# Reading an antibody interface: an Fv against an FkbM family methyltransferase

Target, an FkbM family methyltransferase from Xanthomonadales: MWIRHCIARIEASNSGYLDQVGWIRTRAERIALDASGEPMPWFTYPALHFLRERVKPDWRVLEFGAGMGTLWWSRHVREAVAIEHDADWADHVTNKCNARLIRVSAGSAEDYLRPALISGTYSVVIVDGIFRNECLAIAPSLLDNGGVIVLDDAQREEYRSAVEALRGQGFKLLPLHGPQPVSKHPGCTAILYRDVNVLGL

Starting Fv, with heavy (HC) and light (LC) chains each numbered sequentially: VH: QVQLVQSGAEVKKPGSSVKVSCKASGGTFNKYAQSWVRQAPGQGLEWMGGINPVSGRINYAQKFQGRVTITADESTSTAYMELSSLRSEDTAVYYCARSNREGVPTVIIVWGQGTTVTVSS VL: QSVLTQPPSVSEAPRQRVTISCSGSSSMFILFIANWYQQLPGKAPKLLIYYSDEQASGVSDRFSGSKSGTSASLAISGLQSEDEADYYCAAFDLRLQAQVFGGGTQLTVL

Every structure and binding effect described here is computed, and none is measured.

## CDR-H3 and the surrounding loops

The first candidate carries HC E102P + HC V104I + LC F32R. HC V104, in CDR-H3, packs against target L117 and S141 and makes a backbone-to-backbone hydrogen bond with L117. (Residues without a chain label are the target's.) HC E102 grazes R100 and I118 to G120, while LC F32 grazes E110. Relative to the template, the best design so far and at present the starting Fv, the edits seem to strongly disfavor complex formation in the prediction. No reliable bound model emerges, so we cannot say which edit is responsible.

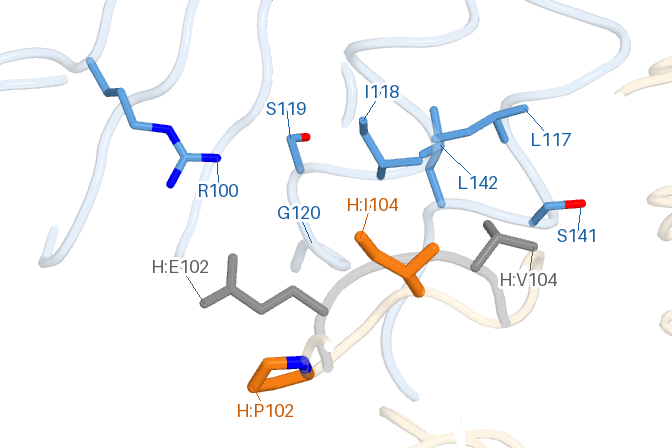
HC V104I and HC E102P overlaid on the template's pose near target L117, I118 and S141, with old side chains gray, new ones orange and target residues blue. Throughout, dashed lines are the polar contacts of just the one model drawn; some don't hold up in repeat predictions, and the text doesn't count them.

Next comes HC V104F + LC F32L + LC L94I. Two positions recur, and LC L94 in CDR-L3 lies against the helical residues L117 and I138. The predictions flag a possible large affinity loss, with the binding geometry unresolved. All three edits remain hydrophobic, so shape may matter: phenylalanine is much larger than valine, and isoleucine branches closer to the backbone than leucine.

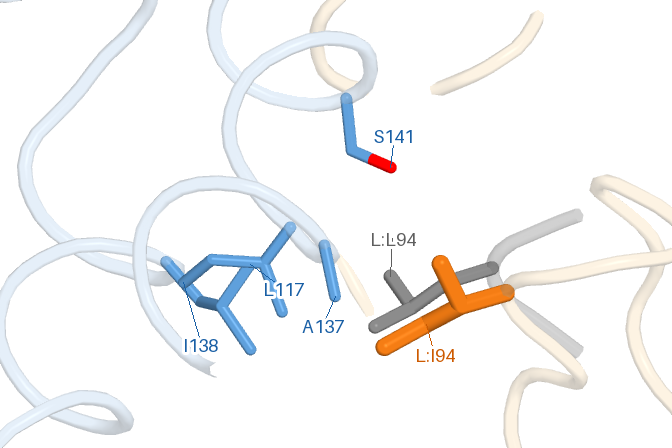
LC L94I overlaid on the template's pose beside target L117, A137, I138 and S141.

HC R57T + HC G103P + HC V104P alters a CDR-H2 arginine that brushes L143, a glycine that skims L117 to G120, and the valine again. Against the template, predicted binding is far weaker, and the Fv cannot be placed with confidence. Proline restricts the backbone and lacks an amide hydrogen, so two in succession could disrupt the pairing with L117.

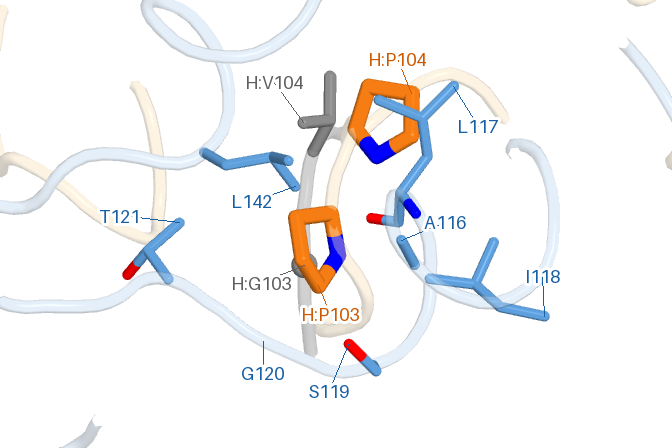
HC G103P and HC V104P overlaid on the template's pose along target L117 to T121.

HC R57F + LC F32K changes two residues that only just reach the target, at L143 and E110 respectively. This candidate's computed affinity falls far below the template's, with no dependable pose. Such light contacts do not explain the drop.

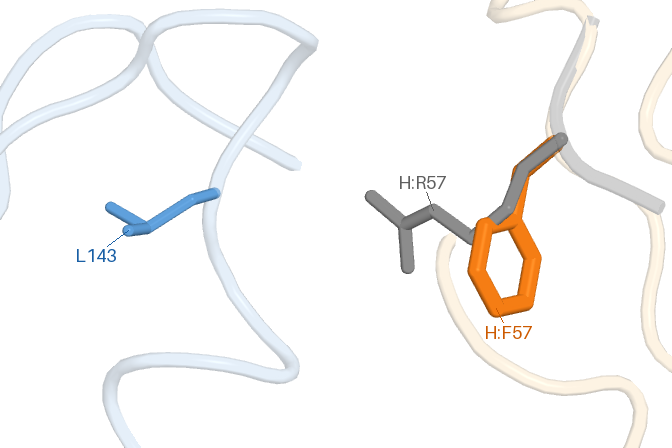
HC R57F overlaid on the template's pose next to target L143.

In HC G103F + LC I30L + LC D53E, the glycine edit accompanies changes to LC I30, which rests on A137, and LC D53, which has no steady contact. Modelled complex formation appears heavily disfavored, and the new contacts are uncertain. A phenyl ring may be hard to fit where glycine passes the target, although the light-chain edits could also contribute.

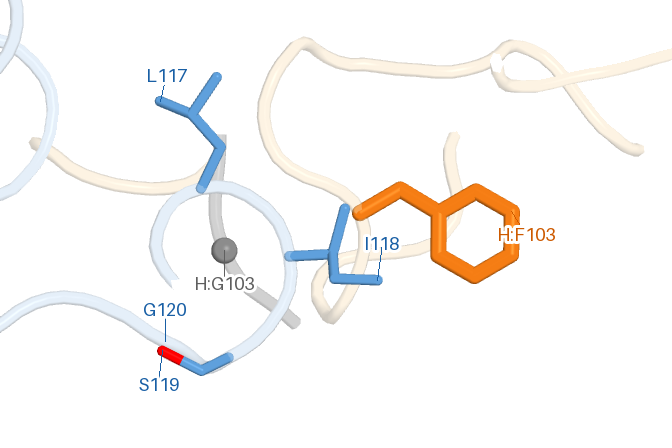
HC G103F overlaid on the template's pose beside target L117 to G120.

HC K31D + HC E102P reverses a CDR-H1 charge with no lasting target contact and again replaces the glutamate near I118. The computed warning is of a possible steep loss of affinity. No convincing complex forms, and the original contacts offer no clear cause.

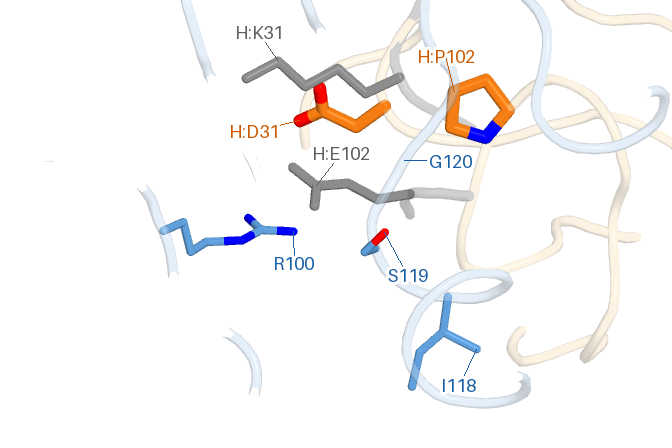
HC E102P and HC K31D overlaid on the template's pose, with target R100 and I118 to G120.

HC G103H + LC I30P + LC I33F edits the same glycine and two CDR-L1 isoleucines, with LC I30 packed on A137 and LC I33 on R114. Compared with the template, it is predicted to be much weaker. Lacking a trustworthy pose, we can only suspect crowding by the new rings or a reshaped CDR-L1.

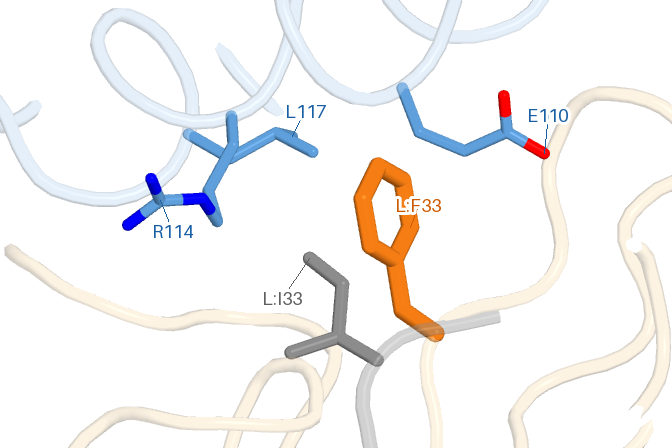
LC I33F with target E110, R114 and L117.

HC G103R + HC V104I enlarges both neighbors that run past L117. Expected affinity decreases sharply, and the model settles on no firm arrangement. With both edits at one spot, a reasonable inference is that this stretch has little spare room.

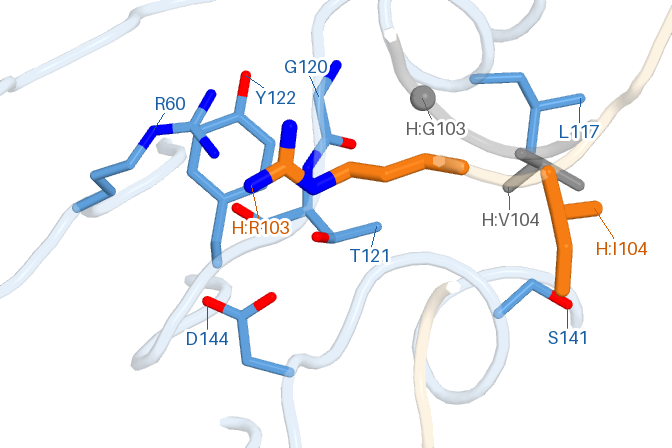
HC G103R and HC V104I overlaid on the template's pose near target R60, L117, T121 and S141.

## The light chain along the target helices

HC E102Q + HC V104E + LC L31W combines edits to the lightly touching glutamate and the packed valine with one to LC L31, which lies across E110, L113 and L117. The set seems to weigh heavily against the modelled complex, leaving its contacts undefined. Burying a carboxylate against L117 would be costly, and tryptophan may overfill the leucine's site.

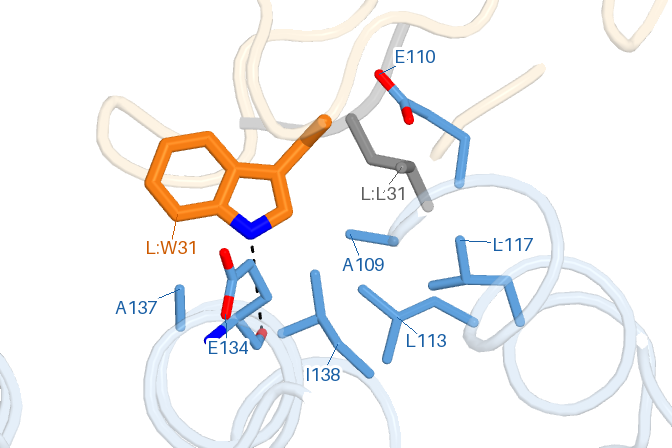
LC L31W among target E110, L113, L117, A137 and I138.

HC T106D + LC Y51K replaces a threonine that grazes I118 and a CDR-L2 tyrosine that packs on R114 and I118. A major affinity loss is flagged as possible in the prediction, which yields no credible pose. Both edits may bring charge near the nonpolar I118, and lysine could also repel R114.

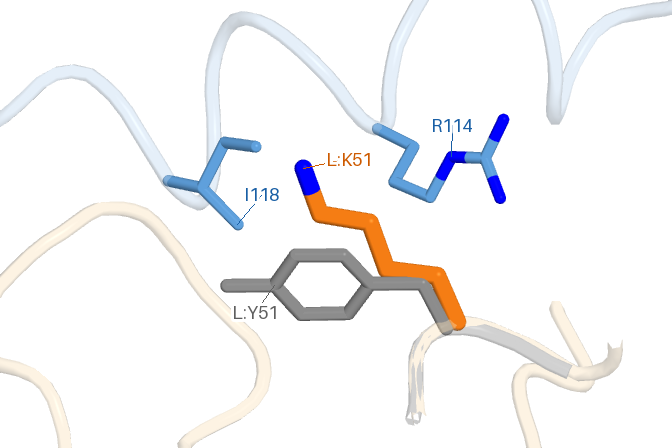
LC Y51K overlaid on the template's pose beside target R114 and I118.

HC G103H + LC L31Y + LC F32H revisits the glycine near L117 and two CDR-L1 residues that meet E110. Set against the template, computed binding is far weaker, and placement is uncertain. Both aromatic replacements of LC L31 fare badly, which suggests a size limit, though neither is tested alone.

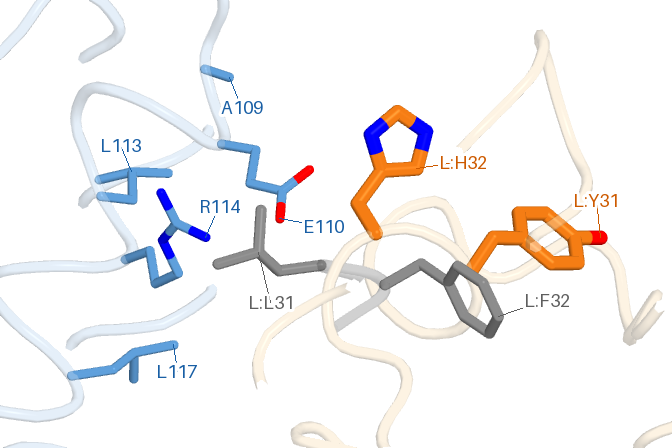
LC L31Y and LC F32H overlaid on the template's pose along target E110, L113, R114 and L117.

HC G103V + LC F32L + LC Q97M changes two light contacts and a CDR-L3 glutamine that hydrogen-bonds to S141. Predicted affinity is greatly reduced, with no well-defined complex. Methionine cannot reproduce the amide's hydrogen bonding, and valine may crowd the glycine's position, so either could be involved.

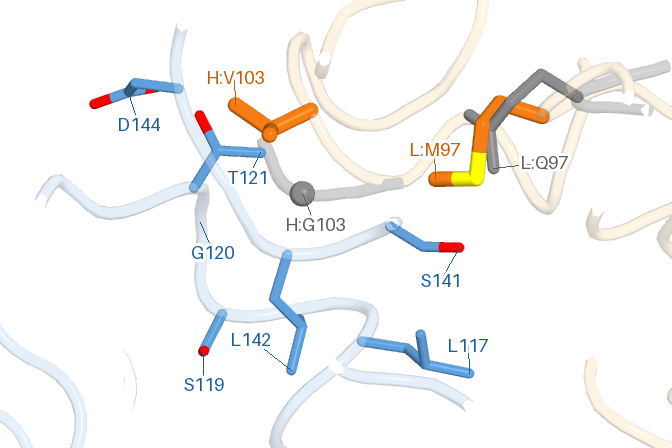
HC G103V and LC Q97M overlaid on the template's pose near target L117, G120 and S141.

## CDR-H2, CDR-L2 and the CDR-H3 flanks

HC S55A + LC Y51A trims two side chains. The serine has a backbone hydrogen bond to N145, and the tyrosine covers R114 and I118. Relative to the template, the pair seems to favor complex formation in the prediction, and it becomes the new template.

HC A55 now lightly touches T121 and L143 to N145, and LC A51 only brushes R114. Elsewhere, HC R57 gains a hydrogen bond to the P140 backbone. Smaller side chains may let the Fv settle differently, but we cannot divide the benefit between the edits.

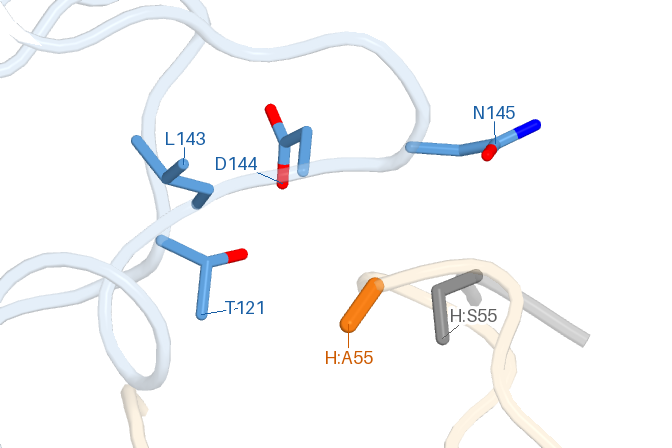
HC S55A with target T121, L143, D144 and N145.

On this template, HC R101F + LC F32G replaces an arginine without steady target contact and the phenylalanine that skims E110. The prediction signals a possible large affinity loss and gives no reliable geometry. All the varied replacements of LC F32 occur in much poorer candidates, so its ring may support CDR-L1, although it is never edited alone.

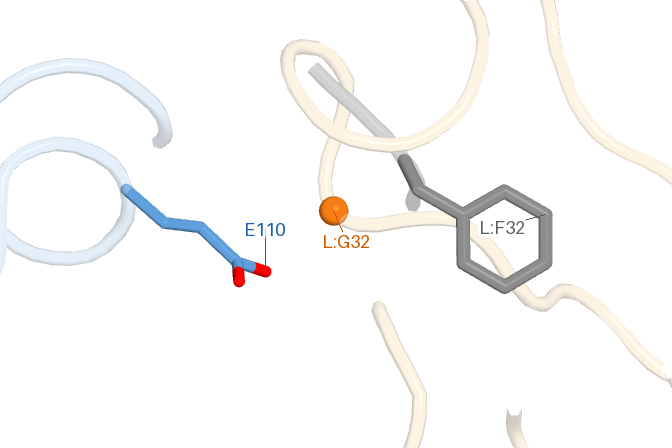
LC F32G overlaid on the template's pose near target E110.

HC E102P + LC A51Y changes the glutamate, now grazing R60 and L117 to G120, and restores tyrosine where alanine brushes R114. Versus the template, modelled binding is much weaker, without a secure pose. Restoring the ring might undo the adjusted fit, but its effect is entangled with the proline's.

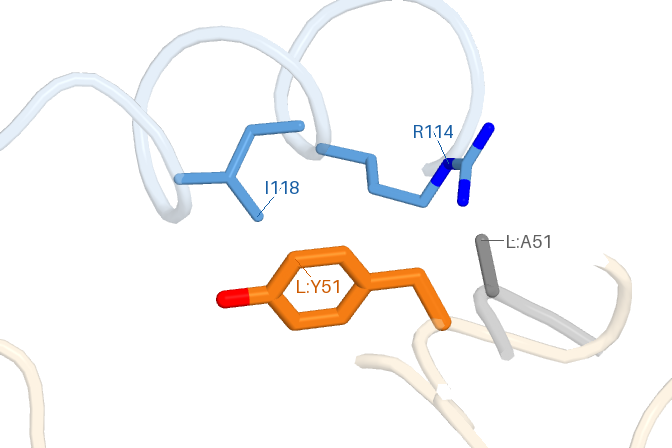
LC A51Y beside target R114 and I118.

Now consider HC V54S + HC R101F + HC E102P. HC V54 lightly touches T121 and D144, HC R101 has no steady partner, and HC E102 makes only its glancing contacts. Predicted affinity increases relative to the template, and all three edits are carried forward.

HC S54 forms two hydrogen bonds with T121, one involving backbone. HC F101 packs on I118, and HC P102 on I118 and S119. HC A55 gains packing on T121 and HC T106 on L117, while the HC R57 bond to P140 and the packing of LC K67 on E110 disappear.

The likely advantage is matched chemistry, with a hydroxyl at the polar threonine and nonpolar rings over the isoleucine. No single edit can take the credit. Note that HC R101F and HC E102P both appear in much poorer candidates above, so an edit must be judged with its companions.

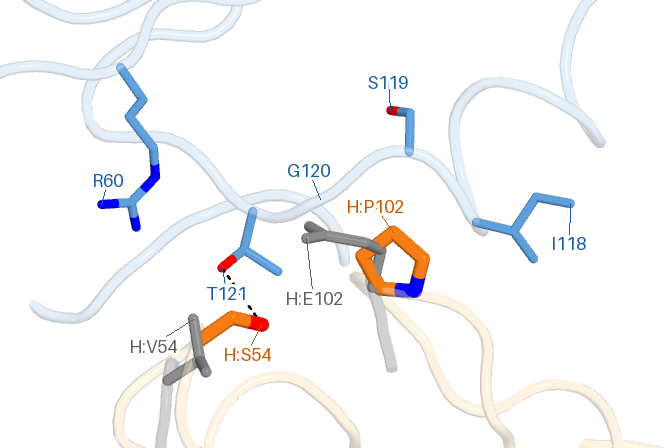
HC E102P and HC V54S with target R60, I118, S119, G120 and T121.

HC T106G + LC I33F + LC A51Y alters three residues that now pack on one helix, the threonine against L117 and the other two against R114. The edits seem to strongly disfavor the computed complex, and no confident placement results. Glycine gives up the threonine's packing surface, and two aromatic rings may crowd R114. The template stands.

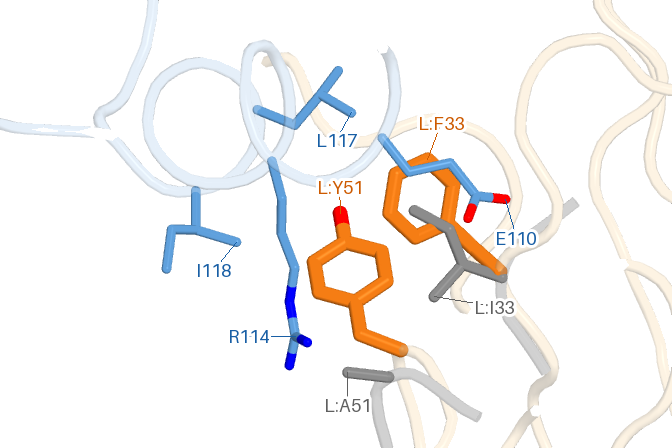
LC I33F and LC A51Y with target E110, R114, L117 and I118.

## The interface as a whole

The best design carries HC V54S + HC S55A + HC R101F + HC E102P + LC Y51A. It is predicted to bind far better than the starting Fv, and its interface is modelled with confidence.

Final sequence: VH: QVQLVQSGAEVKKPGSSVKVSCKASGGTFNKYAQSWVRQAPGQGLEWMGGINPSAGRINYAQKFQGRVTITADESTSTAYMELSSLRSEDTAVYYCARSNFPGVPTVIIVWGQGTTVTVSS VL: QSVLTQPPSVSEAPRQRVTISCSGSSSMFILFIANWYQQLPGKAPKLLIYASDEQASGVSDRFSGSKSGTSASLAISGLQSEDEADYYCAAFDLRLQAQVFGGGTQLTVL

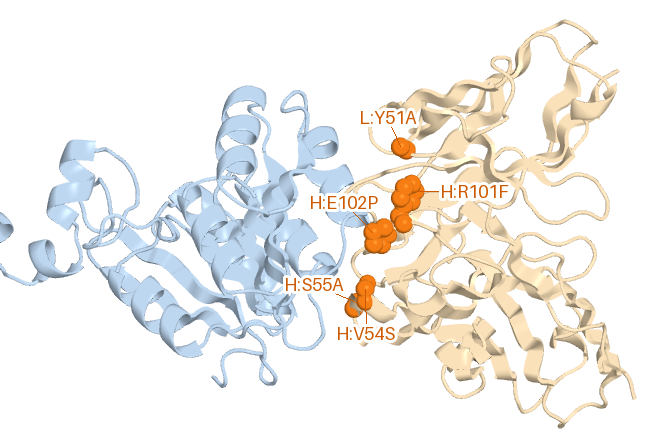
The final complex, with the target pale blue, the binder pale orange and side chains that differ from the start as orange spheres.

The predictions favor nonpolar cover for L117, I118 and I138. HC V104, HC T106 and LC L94 pack on L117, with the valine also pairing backbone to backbone and the leucine reaching I138. The rings of HC F101 and HC P102 cover I118. At the charged part of this surface, the favored design places aliphatic LC I33 and LC A51 on R114 and LC L31 on E110, while framework residue LC K67 forms a salt bridge with E110.

On the polar side, the predictions favor small residues and hydrogen-bond partners. HC S54 and HC A55 bond to T121, and the alanine's backbone also pairs with N145. HC R57 bonds to the backbones of S141 and L143, and LC Q97 and LC L94 add bonds to S141.

The predictions argue against enlarging HC G103, replacing HC V104 or LC F32, adding aromatic bulk at LC L31, LC I33 or LC A51, and putting new charges beside L117 and I118. Each of these cautions rests on combined edits, so it is an inference about that position.